Client: The target is ribosomal RNA large subunit methyltransferase H from an Actinomycetes bacterium: MRILLVAVGKVRPPYADDVDHYAKHLRPRATVEQVEVKDAAAAIARIPSGATVVQMDPTGVQMDSPTFAKFISDRQMEGKTVCFLIGGPNGIDYPAAQHKISFGVMTLPHQLARVVLLEQLLRAHAILAGEPYHR

My starting minibinder has 69 residues: MEEEEDEDEDEEEEERKEFRRRLLILILDGLDEMMRSGGKNGERLRALFKLLLSIYFWYVEEEDRERER

A model of the two together, with the target as the first chain:
Amino acid sequence: MRILLVAVGKVRPPYADDVDHYAKHLRPRATVEQVEVKDAAAAIARIPSGATVVQMDPTGVQMDSPTFAKFISDRQMEGKTVCFLIGGPNGIDYPAAQHKISFGVMTLPHQLARVVLLEQLLRAHAILAGEPYHR
Amino acid sequence: MEEEEDEDEDEEEEERKEFRRRLLILILDGLDEMMRSGGKNGERLRALFKLLLSIYFWYVEEEDRERER
């Protein structure tokens, strides 16, 4: 499965440490590329042609971990690159996104939202493999 | 139990990072349970999540301060 994570803004330590940690553990399970851009327009410009676009947004469909794992399984069966959009402090709005997802009822700072997405991706792959989640 | 390496500073840093990660996982596990239970006790669970997040952010802030030394 090929995943492109397009994030507006930078992550700094200690968030960067967690981003690196989860990305490292994801490597055996999925091809994950991460791109940091300066604003929402740059993020939209980086969306690959033919990718399924998932906007991460607090107003999106709320998903628990098993539901997100099912979502990932469905995207794996489609065989397309999945592009996750993560907004900066001012958010991002991309009406053409095929999916809009939230992992909770509260707004997270953008750096933490990036960590959470990577953790949830790792958790989803562990669920689908029937493996114990080790982190 | 077993003797550690002489680099106590690296070990302590890794322990703090591991604890911060476990705290985040606990928060996310709690959100899954909240969704499964249909939102009962939502006010208390939201207050608990806010408390746990504030603790998580405290660790983030402490690590950032240490880097400024």

Where does it sit?

Consultant: Two binder helices cover a hydrophobic patch around target Leu112 and Val116, flanked by the target's Pro14, acidic Asp17 and Asp18, Ser65 and basic Arg123. All structures and outcomes here are computed predictions, not measurements.

Client: Explain what F49L+D64E does to binding.

Consultant: It enhances predicted binding and becomes the working design. Binder position 49, in the second helix, has no steady contact either way. Binder Asp64 only grazes target Pro13, whereas the longer Glu64 rests against target Pro14. Extra reach may help, though neither edit is isolated.

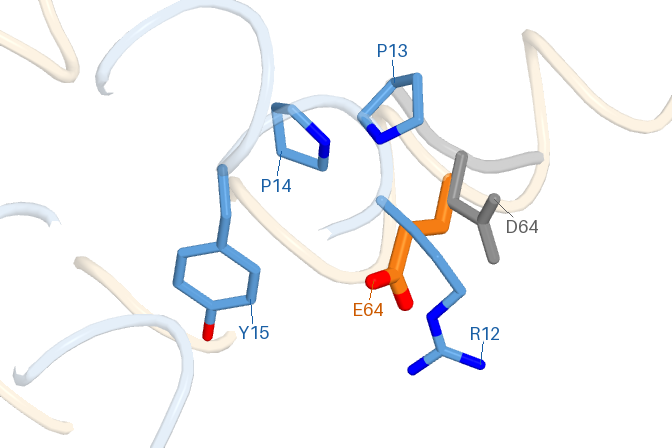
D64E near target Pro13 and Pro14, with the old side chain gray, the new orange and the target blue. Throughout, dashed lines are the polar contacts of just the one model drawn; some don't hold up in repeat predictions, and the text doesn't count them.

Client: Does the binder attach better after R21F+E64K?

Consultant: No, it is predicted to attach far less well. In the binder's first helix, Phe21 still touches target His21 but lacks Arg21's salt bridge to target Asp18. Binder Lys64 still meets target Pro14. An uncharged ring may suit this acidic spot poorly.

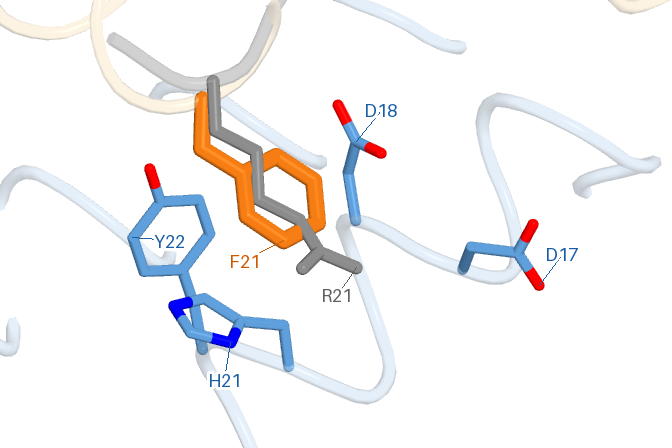
R21F beside target Asp18 and His21.

Client: Does R20H+R21N+D32Q strengthen or weaken the complex?

Consultant: It weakens the modelled complex greatly, leaving no reliable placement. The edits remove both binder arginines that pair with target Asp18, plus binder Asp32, which hydrogen-bonds to target Ser65. Any of these losses could matter.

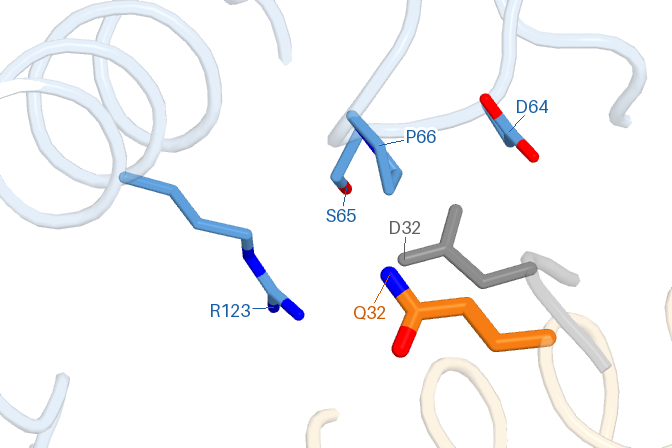
D32Q laid onto the earlier pose, near target Ser65 and Arg123.

Client: Where does M35I+R46M+E63D stand against the working design?

Consultant: Ahead in predicted binding, so it becomes the working design. Binder Ile35 keeps methionine's contacts with target Gln62, Met63 and Asp64. Binder Asp63 still touches target Pro14, although near the like-charged Asp17. Binder Arg46 has no steady partner, but Met46 reaches target Val105 and Met106. That added hydrophobic contact is a plausible cause.

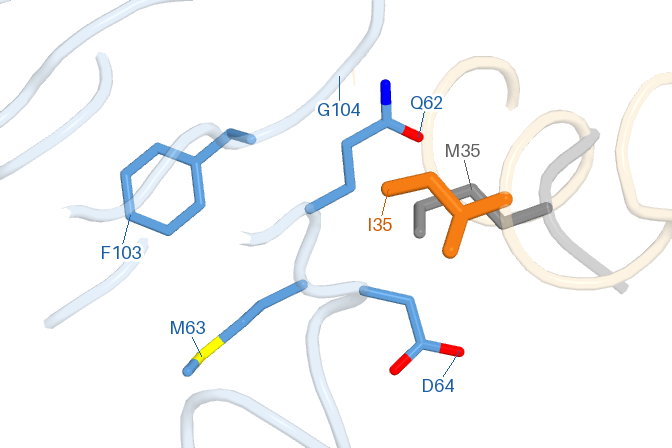
M35I against target Gln62, Met63 and Asp64.

Client: How would E13R+I25S change engagement?

Consultant: Predicted engagement is about unchanged, so the working design stays. Binder position 13 has no steady contact either way. Binder Ile25 only brushes the target, while Ser25 hydrogen-bonds to target Arg123. Binder Met46 loses target Met106, so gains and losses may cancel.

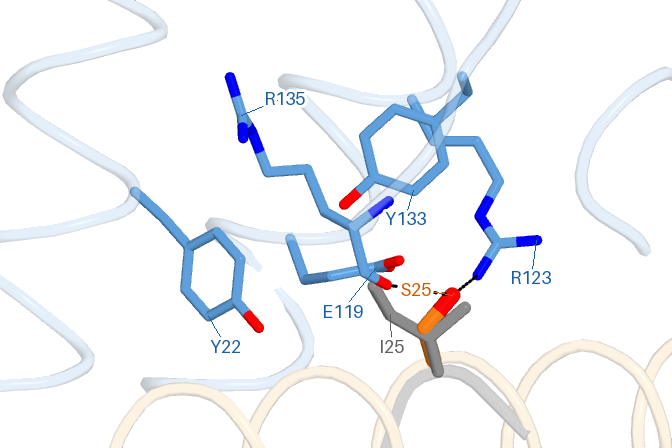
I25S near target Arg123, Tyr133 and Arg135.

Client: Does L24V+L28I+L31Q improve recognition?

Consultant: No, predicted recognition worsens. Binder Val24 scarcely reaches target Leu112, which Leu24 contacts. Binder Ile28 keeps target Val116 but trades Glu119 for Arg123. Binder Gln31 replaces leucine's packing against target Met106 with hydrogen bonds to that loop's backbone. These perhaps cannot repay the looser hydrophobic fit.

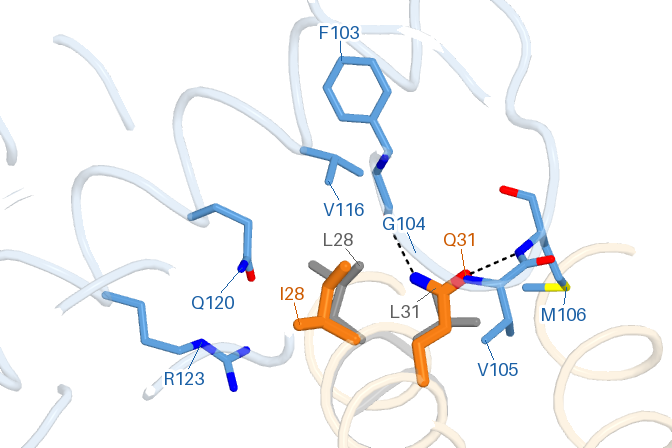
L28I+L31Q near target Phe103, Val105, Met106 and Val116.

Client: What does R20A+F57T do to binding?

Consultant: It severely impairs predicted binding. Binder Arg20 touches target Pro14 and pairs with Asp18, while binder Phe57 covers target Pro109 and Leu112. Neither small replacement holds a steady contact, so both a charge pair and hydrophobic cover disappear.

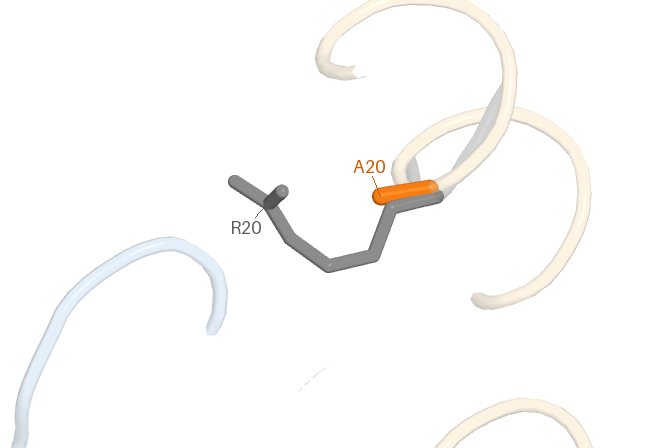
R20A, with the old binder laid onto the new pose and no target residue close enough to draw.

Client: After D32L+K50W+L53V, does it attach better?

Consultant: No, far less well in the prediction. Binder Leu32 cannot make aspartate's hydrogen bonds to target Ser65. Binder Trp50 meets target Met106 more fully than lysine does, but shortening binder Leu53 to valine nearly loses that same partner. The missing hydrogen bonds may contribute.

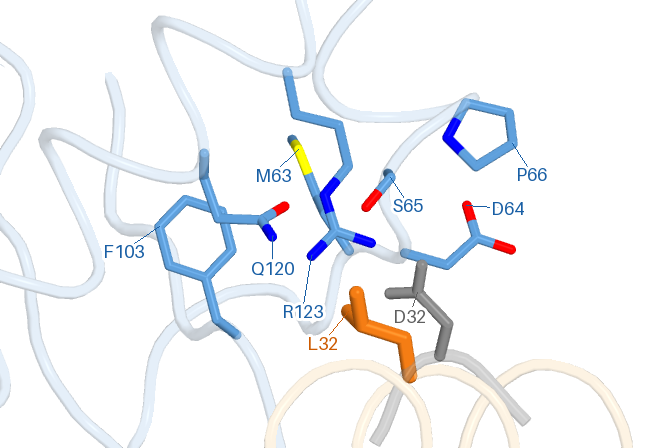
D32L beside target Asp64 and Ser65.

Client: Does L28R+D29Y+M46V strengthen or weaken the complex?

Consultant: It weakens the predicted complex sharply. Binder Arg28 abandons leucine's contacts with target Val116 and Glu119 for hydrogen bonds to target Gln120 and nearby backbone. Binder Tyr29 turns the salt bridge with target Arg123 into a hydrogen bond, and binder Val46 loses target Val105 and Met106. Burying a charge while shedding hydrophobic contact is probably costly.

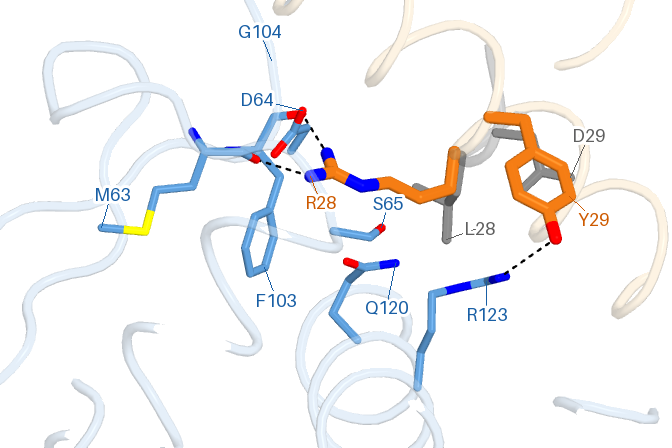
L28R+D29Y near target Phe103, Gln120 and Arg123.

Client: Where does R20N+V60Y stand?

Consultant: Far behind the working design in predicted binding, without a trustworthy pose. Binder Asn20 lacks the charge to pair with target Asp18, and tyrosine may crowd the spot where binder Val60 meets target Pro14 and Tyr15.

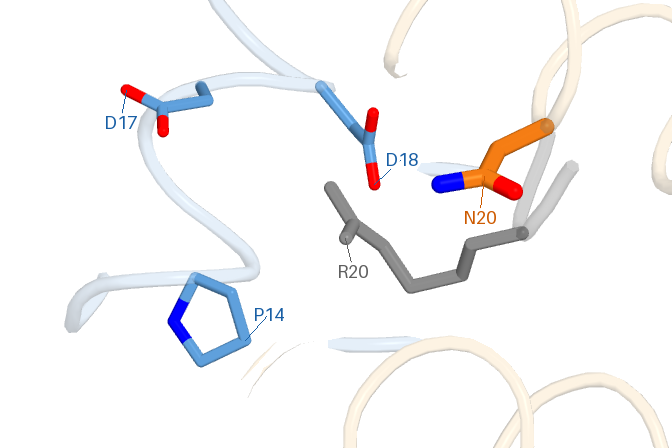
R20N near target Pro14, Asp17 and Asp18.

Client: How would R20K+I35Y+V60W change engagement?

Consultant: It greatly weakens modelled engagement. Binder Lys20 keeps the charge yet loses the bridge to target Asp18. The binder's Tyr35 and Trp60 retain their predecessors' partners, but binder Arg67 loses its bridge to target Asp17. Arginine's reach at position 20 may matter, or the larger rings may displace their neighbours.

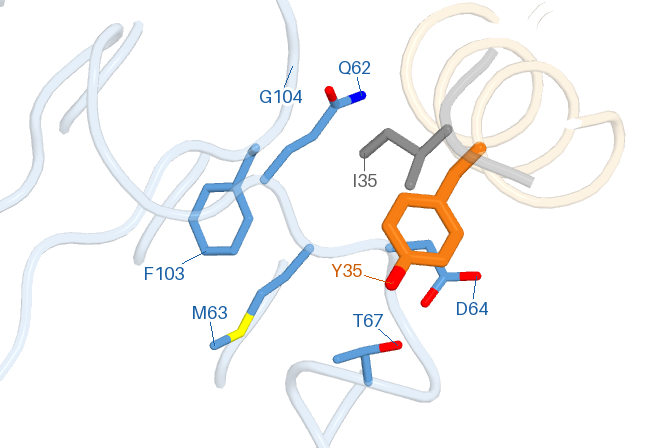
I35Y against target Gln62, Met63 and Asp64.

Client: Does V60L+R67M improve recognition?

Consultant: No, predicted recognition is much worse, and the binder's placement is uncertain. Binder Met67 cannot replace arginine's salt bridge to target Asp17, and binder Leu60 may fit target Pro14 and Tyr15 less well than compact valine.

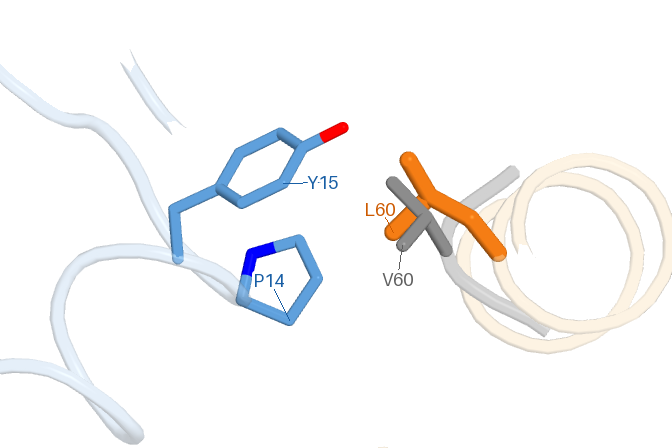
V60L laid onto the earlier pose, beside target Pro14 and Tyr15.

Client: Explain what R21K+L31M does.

Consultant: It leaves predicted binding about unchanged, and neither edit is kept. Binder Lys21 still touches target His21 but loses the bridge to Asp18. Binder Met31 keeps target Met106 and adds Gly104. That bridge therefore seems dispensable here, perhaps because the positive charge remains or Met31 compensates.

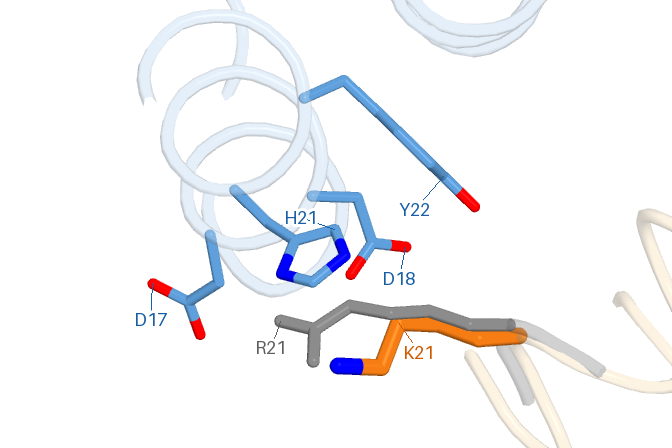
R21K near target Asp18 and His21.

Client: Does it attach better with R21M+I25L?

Consultant: No, it is predicted to attach far less well, with no dependable pose. Binder Met21 removes the positive charge beside target Asp18, while Leu25 replaces an isoleucine that hardly meets the target. The charge seems the likelier cause.

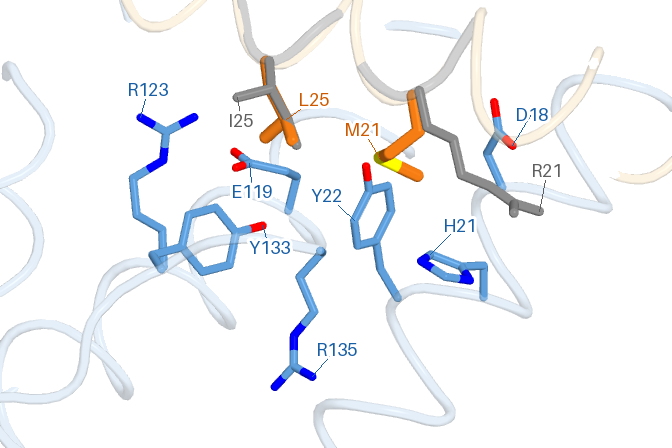
R21M+I25L laid onto the earlier pose, near target Asp18, His21 and Arg123.

Client: Does I25S+L51R strengthen or weaken the complex?

Consultant: It weakens it in the prediction, although binder Ser25 exchanges isoleucine's glancing contacts for hydrogen bonds to target Arg123 and Arg135. Binder position 51 has no steady contact either way, so contacts don't explain the result. Since the earlier I25S variant holds level, Arg51 may disturb the binder's own fold.

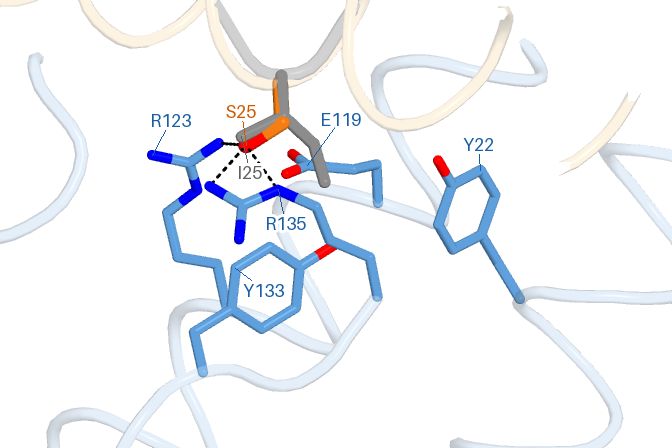
I25S beside target Arg123 and Arg135.

Client: Where does D29A+L53W+V60P stand?

Consultant: Far behind in predicted binding, with its position unresolved. Binder Ala29 cannot pair with target Arg123 as aspartate does, binder Trp53 may crowd target Met106 where leucine fits, and Pro60 probably distorts the second helix beside target Pro14.

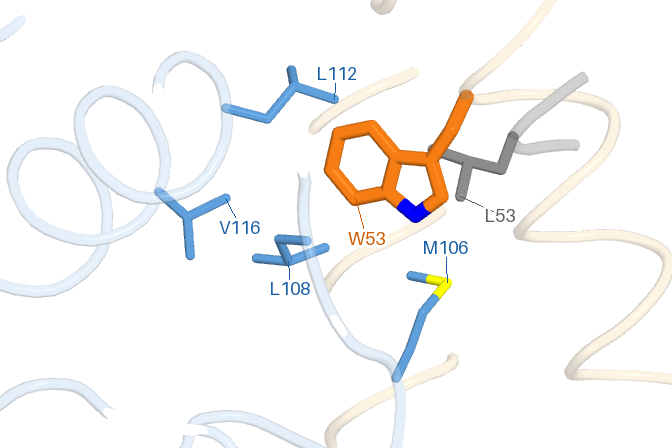
L53W near target Met106, Leu108 and Leu112.

Client: How would K17I+V60T change engagement?

Consultant: It weakens predicted engagement substantially. Binder Ile17 loses lysine's salt bridge to target Asp17. Binder Thr60 keeps valine's contacts with target Pro14 and Tyr15, but brings a hydroxyl into a hydrophobic spot. Either could be responsible.

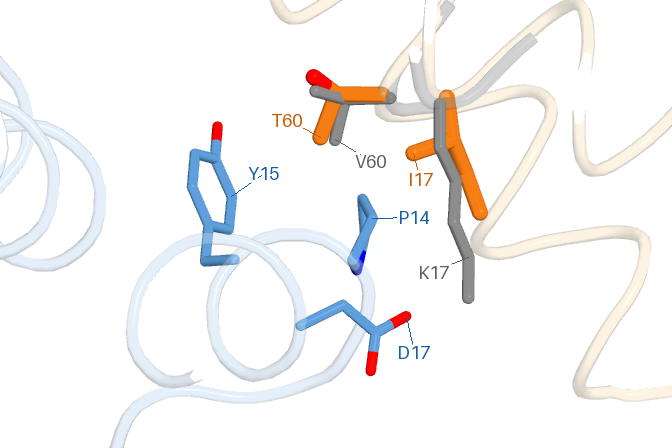
K17I+V60T near target Pro14, Tyr15 and Asp17.

Client: Which design is best overall?

Consultant: The one carrying M35I+R46M+F49L+E63D+D64E, with a confidently modelled interface and better predicted binding than the start: MEEEEDEDEDEEEEERKEFRRRLLILILDGLDEMIRSGGKNGERLMALLKLLLSIYFWYVEEDERERER

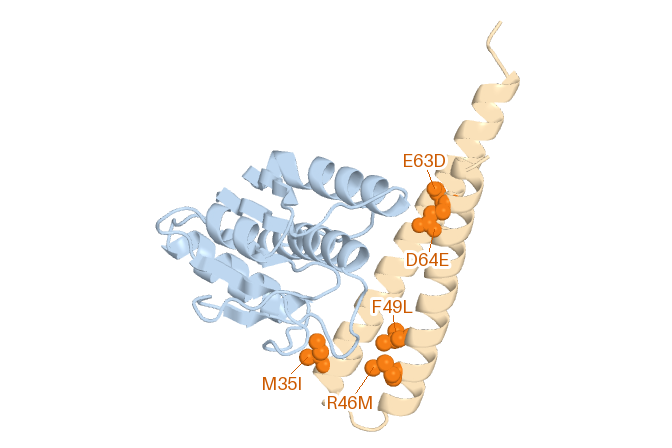
The final complex, with the target pale blue, the binder pale orange and the changed side chains as orange spheres.

Client: What does this target want from a binder?

Consultant: The predictions favor a hydrophobic centre with matched polar edges, though grouped edits leave each position's role an inference. The binder's Leu24, Leu28, Tyr56 and Phe57 cover the patch around target Leu112 and Val116. Its Leu31, Met46 and Leu53 meet target Met106, and its Ile35 lies along target Gln62 to Asp64.

At the edges, they favor binder Lys17, Arg20, Arg67 and a positive residue at 21 facing target Asp17 and Asp18. Binder Asp29 pairs with target Arg123, Asp32 hydrogen-bonds to target Ser65, and compact Val60 sits against target Pro14 and Tyr15.

They argue against removing those charges, replacing Val60, or making the centre smaller or more polar, even when that brings new hydrogen bonds.